# Designing a nanobody against a HigB family toxin

The target is a bacterial type II toxin-antitoxin system HigB family toxin: MRVISKKPLREYWGKRPDTKSALEHWWKVTRKARWRNFADVRQSFGSADQRFGWTIFNIGGNKCRLVAKIDHLRGRVYVHRVMTHGEYDRGDWLRE

The starting nanobody, numbered sequentially like the target: QVQLVESGGGLVQAGDSLRLSCAASGRISSDWAMAWFRQAPGKEREFVAAIIEEMGYRYYADSVRGRFTISKDNAKNTVNLRMNSLKSEDTAIYYCAAVRPSPGFKVLRAKDYDYWGQGTQVTVSS

In silico complex, binder last:
């Protein structure tokens, strides 16, 4: 999959350095993956979820959440936001 | 389609409590966003509170946080707004709104809601 872009990941681990290794792992796996549908996403990341047309990844055993839009036909992953699990559980990602 | 009908508005004194209800007809599921907006005379419509029951998400404007409580009764397909410690600044027409969220949806933006009720008047005298 083509990841667009790595910038939200770098910005997040700049504030939370303990998340860098897990976010880089997600990026590497996703770049090499070919997800034709959500079932393929779950083969790569078993805790992945879908809500309101977004795909939500649980990164590093609950270190953070990554919200993305996936274009399966074009093989693209658009990173919307990286946040804490608390921010996700409060719904902060839909507020703004 | 979906129709929304608000009830429970009225004239109350400052410090009183009031409960608004929004009855929905048609197909609304627990993953829909349901919200209350209000509009005072000469002002723009402003966000009050919202719920997405499926996610356990509840949202409040800062001006009502701690005083207002939003809840959903799935059996009756109604959304309720319990308003405690009412102030004269809470005087407005209160509107129920609903939408099935899609990418780009923002909870606080009135323009992102597809369905609207006709409103119910709340008047708080001092």
């Amino acid at each position: 999959m083509r990841v667009i872009s790595k910038k939200p990941l770098r910005e997040y681990w700049g504030k939370r350095p303990d998340t860098k290794s897990a976010l880089e792992h997600w990026w590497k796996v996703t770049r090499k993956a070919r997800w034709r549908n959500f079932a393929d996403v779950r083969q790569s990341f078993g805790s992945a979820d879908q809500r309101f047309g977004w795909t939500i990844f649980n990164i590093g055993g609950n270190k953070c959440r990554l919200v993305a839009k996936i274009d399966h036909l074009r093989g693209r992953v658009y990173v919307h936001r990286v946040m804490t699990h608390g921010e996700y559980d409060r719904g902060d990602w839909l507020r703004e | 389609q979906v129709q929304l009908v608000e009830s429970g508005g009225g004239l109350v004194q400052a410090g009183d409590s009031l409960r608004l209800s929004c009855a929905a007809s048609g197909r609304i599921s627990s993953d829909w966003a349901m919200a209350w907006f209000r509009q005072a005379p000469g002002k723009e419509r402003e966000f009050v509170a919202a719920i997405i029951e499926e996610m356990g998400y509840r949202y409040y404007a800062d001006s009502v946080r701690g005083r207002f409580t939003i809840s959903k009764d799935n059996a009756k397909n109604t959304v309720n707004l319990r308003m405690n410690s009412l102030k004269s600044e809470d005087t407005a027409i209160y509107y129920c709104a609903a939408v099935r969220p899609s990418p780009g949806f923002k909870v606080l933006r009135a323009k992102d809601y597809d369905y609207w009720g006709q409103g119910t008047q709340v008047t708080v005298s001092s």

All structures and binding changes here are computed predictions, with none measured in the lab.

## 1. Would the Tyr59Gln mutant be preferred over the starting nanobody?

No, the parent sequence is predicted to bind far better. In CDR2, Tyr59 hydrogen-bonds to the backbone of target Gly91 and lies against Gly91 and Arg95. Glutamine can also hydrogen-bond, but the mutant has no reliable pose, suggesting that the ring's reach and flat surface matter.

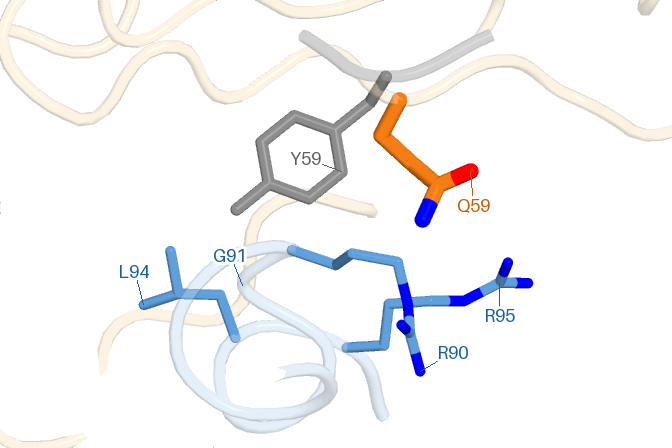
Tyr59Gln beside target Gly91, Leu94 and Arg95, with the old side chain gray, the new one orange and the target's residues blue. Throughout, dashed lines are the polar contacts of just the one model drawn; the text follows the consensus of the predictions, so the two can differ.

## 2. Do Ser102Asp, Pro103Asn and Leu108Pro hurt or help binding?

They hurt predicted binding badly, leaving the binding mode uncertain. In the parent's CDR3, Ser102 grazes target Phe52, Pro103 rests on Phe52, Gly53 and Trp54, and Leu108 meets Arg95. Moving a proline may reshape the loop, though no single substitution can be blamed.

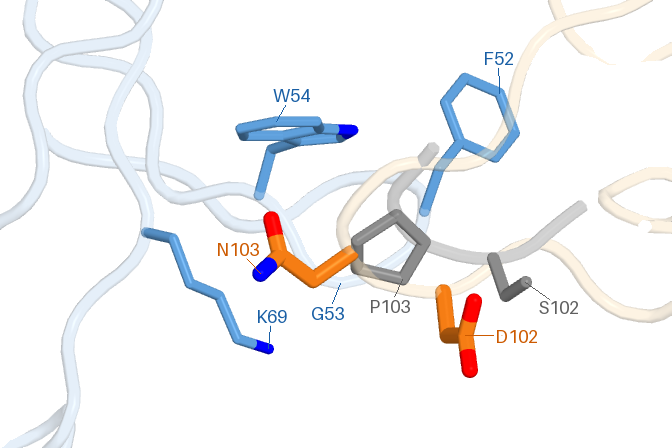
Pro103Asn and Ser102Asp near target Phe52, Gly53, Trp54 and Lys69.

## 3. How should Asp31Tyr with Pro101Ser and Gly104His rank against the parent sequence?

Below it, in the prediction. His104 reaches target Trp54 and Lys69, but Ser101 gives up proline's contact with Phe52, and the binder's Pro103 lifts off the Phe52 to Trp54 stretch. CDR1 position 31 only brushes the target either way. The lost proline packing plausibly outweighs the gains.

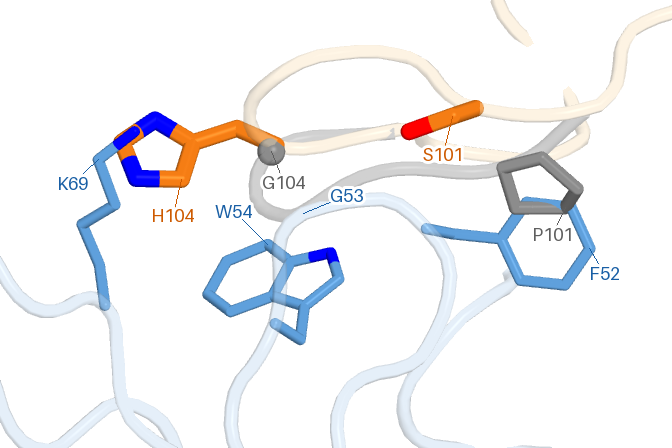
Gly104His and Pro101Ser near target Phe52, Gly53, Trp54 and Lys69.

## 4. Is the binder improved by Asp31Gly, Tyr57Leu and Pro101Tyr?

It appears not; predicted binding worsens sharply. Tyr57 in CDR2 spreads across target Asp89, Arg90, Gly91, Trp93 and Leu94, hydrogen-bonding to Trp93 and the Tyr88 backbone. Leucine, smaller and unable to make those bonds, touches only Gly91.

Tyr101 does cover target Phe52, Gly53 and Trp54, but the salt bridge from binder Glu54 to target Arg51 disappears.

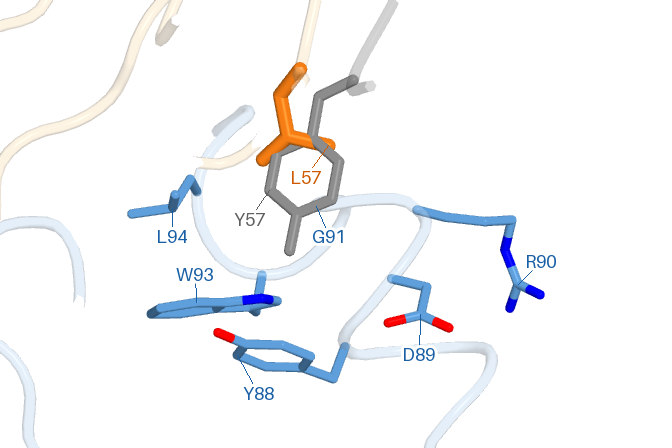
Tyr57Leu against target Tyr88, Asp89, Arg90, Gly91, Trp93 and Leu94.

## 5. What would you anticipate from Ser102Gly, Gly104Leu and Val107Ile?

A steep predicted decline, with no dependable placement on the target. The parent's Val107 pairs backbone to backbone with target Leu94, while Ser102 and Gly104 only skim Phe52 and Trp54. Relocating a glycine could change how CDR3 turns, but the effects cannot be separated.

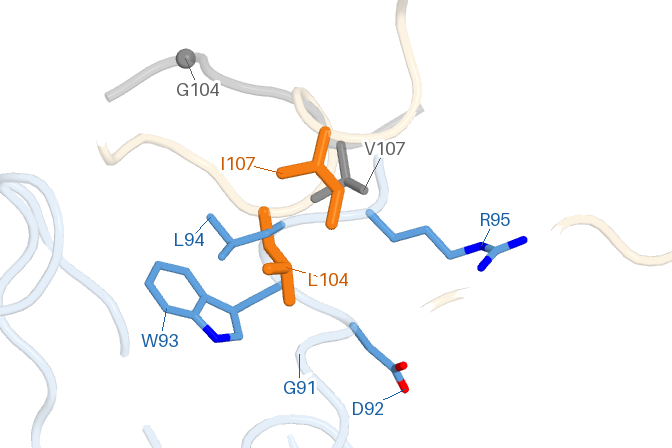
Gly104Leu and Val107Ile, shown with target Trp93, Leu94 and Arg95.

## 6. Would Glu54His with Tyr57Met and Pro101Tyr be preferred over the parent sequence?

No, the parent is expected to bind far better, and the mutant's pose is unresolved. Histidine lacks the negative charge that pairs with target Arg51, methionine lacks the ring that covers the patch around Gly91, and the proline on target Phe52 is replaced too.

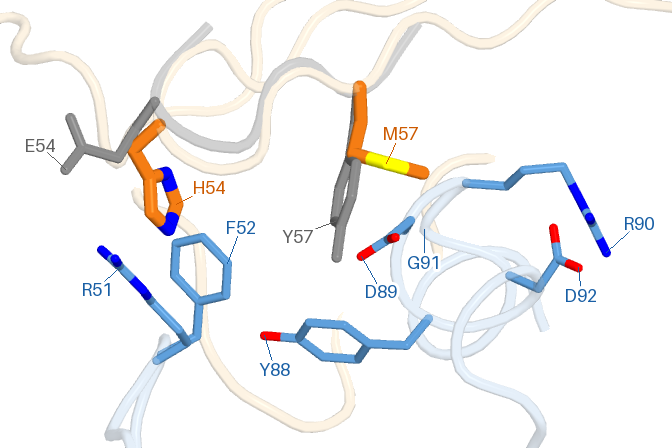
Tyr57Met and Glu54His near target Arg51, Phe52, Asp89 and Gly91.

## 7. Do Ala33Val, Tyr57Trp and Leu108Asp hurt or help?

They help predicted binding, and this mutant becomes the parent sequence. Trp57's larger ring covers tyrosine's patch and extends to target Phe52, with a hydrogen bond to the Asp89 backbone replacing the old ones. Asp108 adds a salt bridge to target Arg95 and a hydrogen bond to the Glu96 backbone, despite that residue's like charge.

Val33 in CDR1 makes no lasting contact. Elsewhere, the backbones of binder Gly104 and Phe105 now bond to target Gly53 and Trp54, while Pro103 shifts toward Lys69. Broader packing and charge pairing probably share the credit.

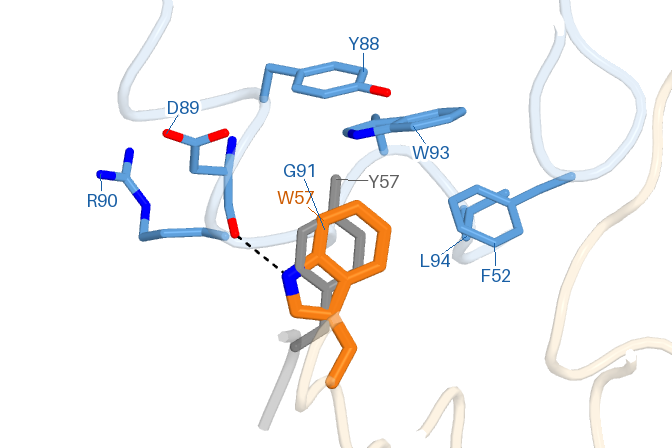
Tyr57Trp against target Phe52, Asp89, Arg90, Gly91, Trp93 and Leu94.

## 8. How should Ile52Gly with Pro101His and Val107Arg rank against the parent sequence?

Far below it, with no trustworthy pose predicted. Binder Ile52 and Pro101 both lean on target Phe52, so that ring loses nonpolar partners. Arg107 would also bring positive charge next to target Arg95, where valine fits compactly.

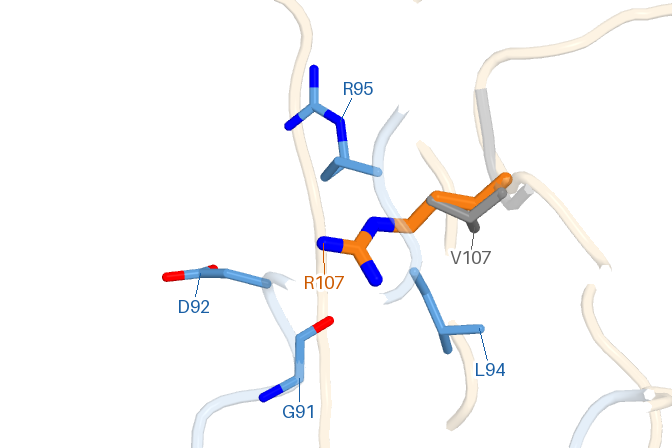
Val107Arg near target Gly91, Asp92, Leu94 and Arg95.

## 9. Is the binder improved by Trp57Tyr, Phe105Trp and Lys106Gln?

It appears not; modelled binding falls steeply and the pose becomes uncertain. The parent's Lys106 lies against target Trp54 and Glu96 and hydrogen-bonds to His80, beside the backbone bond from Phe105. Tyr57 docked in the starting design, so the CDR3 substitutions, or the combination, seem the likelier cause.

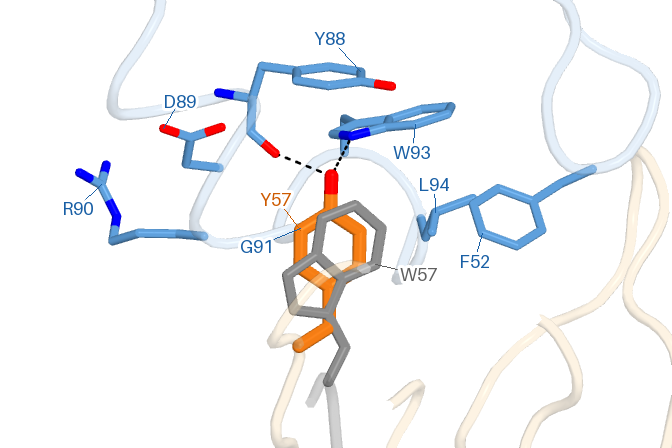
Trp57Tyr against target Phe52, Tyr88, Asp89, Gly91 and Trp93.

## 10. What would you anticipate from Phe105Gly, Val107Leu and Arg109Lys?

A large predicted decline, without a settled complex. In the parent, these CDR3 residues bond to target Trp54, Leu94 and Glu96, respectively. Lysine keeps the charge needed for the Glu96 salt bridge, but glycine may loosen the loop and leucine may fit differently from valine.

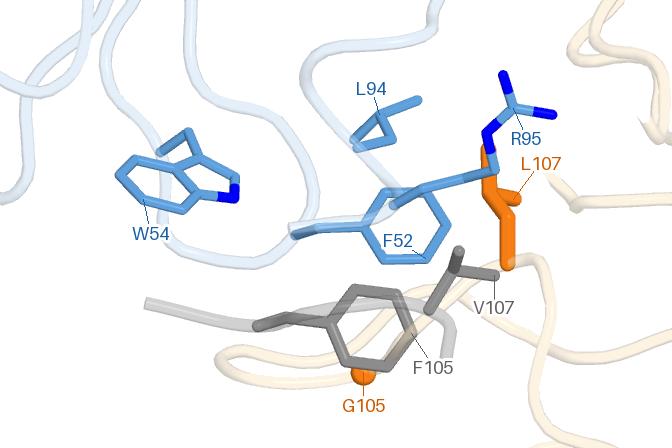
Val107Leu and Phe105Gly near target Phe52, Trp54, Leu94 and Arg95.

## 11. Would Pro103Gly with Gly104Ser and Arg109Leu be preferred over the parent sequence?

No, the parent is predicted to bind better. Gly103 loses proline's contact with target Lys69, and Ser104 touches Trp54 but drops the backbone bond to Gly53. Uncharged Leu109 cannot pair with target Glu96 and no longer holds on.

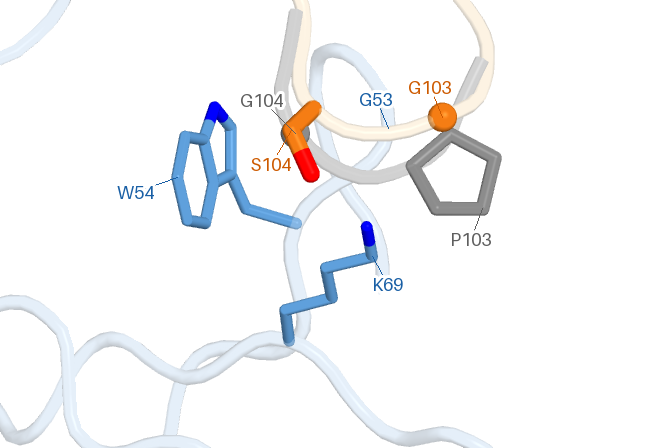
Gly104Ser and Pro103Gly near target Gly53, Trp54 and Lys69.

## 12. Does Val107Ser hurt or help?

It hurts greatly in the prediction, and no convincing pose remains. Val107 nestles against target Leu94 and Arg95 while bonding to the Leu94 backbone. Serine could make the same bond, so the branched, nonpolar side chain probably holds this segment in place.

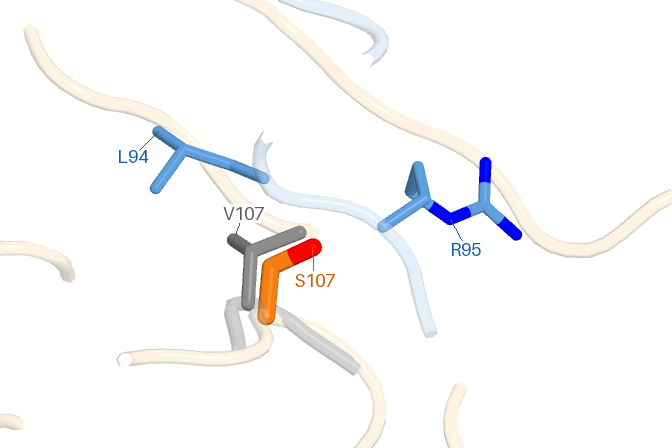
Val107Ser beside target Leu94 and Arg95.

## 13. How should Tyr59Phe with Ser102Asp and Val107Trp rank against the parent sequence?

Far below it, with the predicted binding mode in doubt. Phe59 lacks the hydroxyl that bonds to target Gly91, Trp107 may crowd Leu94 and Arg95, and Asp102 puts a charge near Phe52. Any of these could contribute.

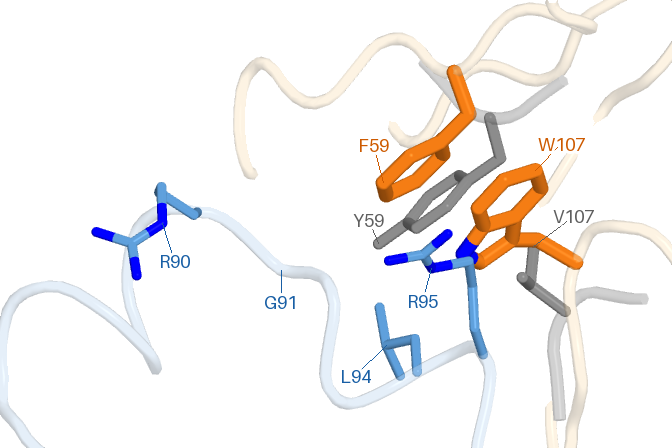
Tyr59Phe and Val107Trp near target Arg90, Gly91, Leu94 and Arg95.

## 14. Is the binder improved by Phe105Leu?

It appears not; predicted binding worsens greatly. Leu105 loses the backbone bond to target Trp54 and only grazes Leu94. Binder Pro103 also leaves target Lys69, and Val107 leaves Arg95. Since Phe105 contacts the target through its backbone, its ring may work by supporting the loop's shape.

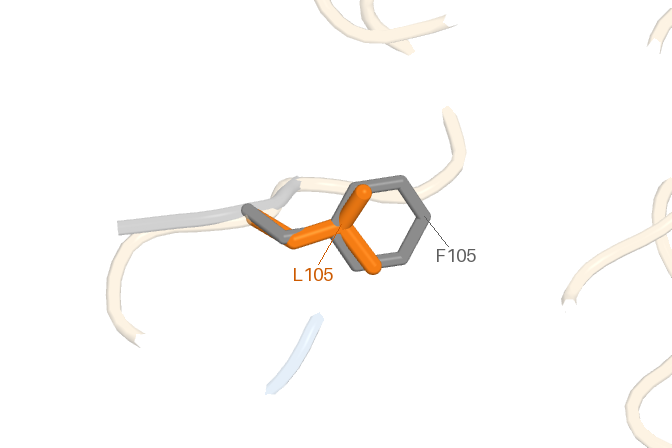
Phe105Leu, with no target residue near enough to draw.

## 15. What would you anticipate from Ser102Leu, Val107Ile and Arg109Ala?

A predicted decline. Ile107 keeps valine's contacts, and Leu102, like serine, only skims the target. Ala109 loses the salt bridge to target Glu96, and the binder's Asp108 loses its bond to that residue's backbone. This points toward the missing arginine without isolating it.

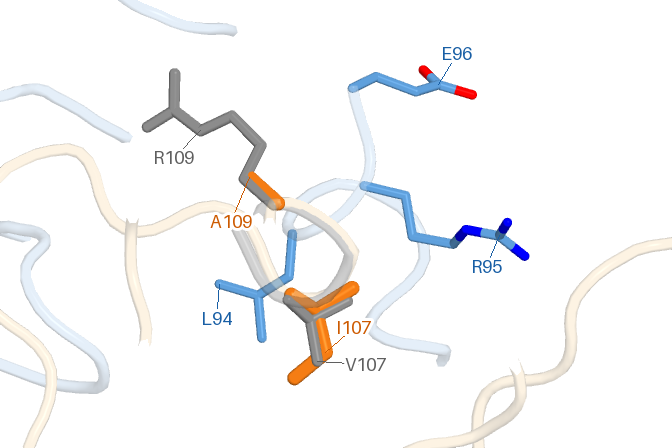
Val107Ile and Arg109Ala near target Leu94, Arg95 and Glu96.

## 16. Would Pro103Phe be preferred over the parent sequence?

No, the parent has better predicted binding. Both side chains rest on target Lys69, although binder Trp57 loses touch with target Arg90. The contacts explain little; proline's stiffness may be what counts.

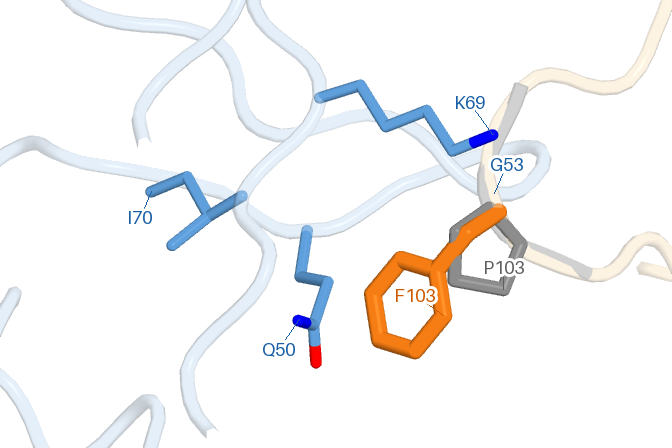
Pro103Phe near target Gln50, Gly53, Lys69 and Ile70.

## 17. Does Trp32Tyr hurt or help?

It helps in the prediction and joins the parent sequence. Neither residue at this CDR1 position holds a contact with the target, so the effect looks indirect. Binder Phe105 now reaches target Phe52 and Leu94, and Lys106 bonds to the Trp93 backbone, although Trp57 leaves Leu94. The smaller ring may let CDR3 settle differently.

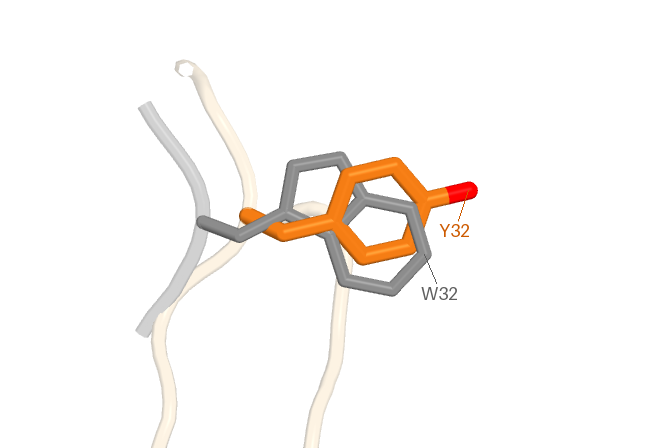
Trp32Tyr, with no target residue near enough to draw.

## 18. How should Lys106Phe with Ala110Pro and Asp112Asn rank against the parent sequence?

Above it in predicted binding, so all three are kept. Lys106 hydrogen-bonds to target His80 and the backbones of Trp93 and Arg95. Phe106 trades those bonds for broad packing against Trp54, His80, Leu94, Arg95 and Glu96, a partly aromatic surface that should suit a ring.

Binder Trp57 regains target Leu94, while Phe105 gives up its new packing. Pro110 and Asn112 stay off the target but could influence CDR3's shape, so Phe106 cannot take sole credit.

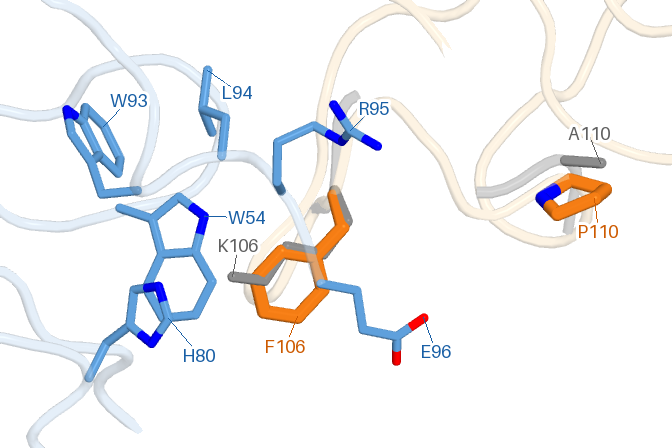
Lys106Phe and Ala110Pro, shown with target Trp54, His80, Leu94, Arg95 and Glu96.

## 19. Is the binder improved by Gly104Arg?

It appears not; predicted binding worsens sharply. Arg104 keeps the backbone bond to target Gly53 and adds packing on Trp54 and Lys69, so lost contacts do not explain it. Positive charge near Lys69 may cost something, but every replacement of this glycine comes in a poorer mutant, hinting that the turn disfavors side chains.

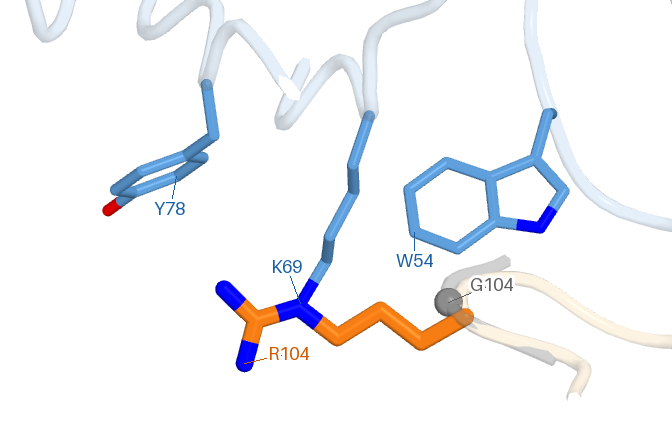
Gly104Arg near target Trp54, Lys69 and Tyr78.

## What this target wants from a binder

The best design is mutant 18, carrying Trp32Tyr, Ala33Val, Tyr57Trp, Lys106Phe, Leu108Asp, Ala110Pro and Asp112Asn. It is predicted to bind far better than the starting nanobody, with a confidently modelled interface.

Its sequence is: QVQLVESGGGLVQAGDSLRLSCAASGRISSDYVMAWFRQAPGKEREFVAAIIEEMGWRYYADSVRGRFTISKDNAKNTVNLRMNSLKSEDTAIYYCAAVRPSPGFFVDRPKNYDYWGQGTQVTVSS

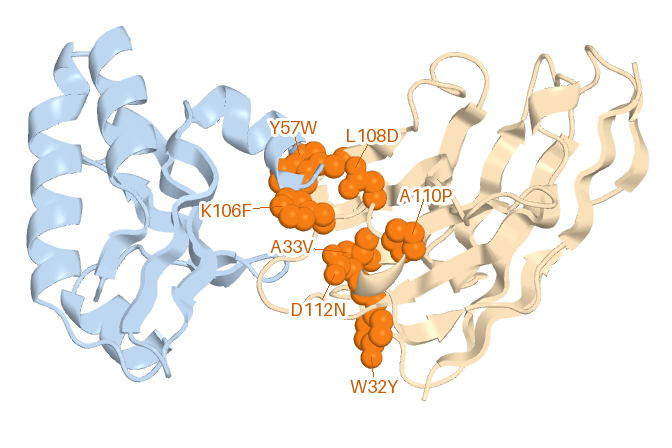
The whole final complex, with the target pale blue, the binder pale orange and side chains that differ from the start as orange spheres.

The predictions favor aromatic rings over the target's Asp89 to Arg95 stretch: tryptophan at binder position 57, and tyrosine at 59, whose hydroxyl reaches Gly91. Binder Ile52, Met55 and Pro101 give target Phe52 nonpolar partners.

In CDR3, they favor Pro103, Gly104 and Phe105, a segment whose backbone bonds to target Gly53 and Trp54. Next come a ring at 106, against target Trp54 and His80, and a compact, branched, nonpolar residue at 107, against Leu94. Tyrosine at binder position 32 seems to help from outside the interface.

The favored design also matches charges, pairing binder Glu54 with target Arg51, Asp108 with Arg95, and Arg109 with Glu96, though none of these is tested alone.

The predictions argue against removing the rings at binder positions 57, 59 or 105, replacing Pro103 or Gly104, making 107 polar, or neutralizing 109. Extra contacts alone are no guarantee of a better modelled fit.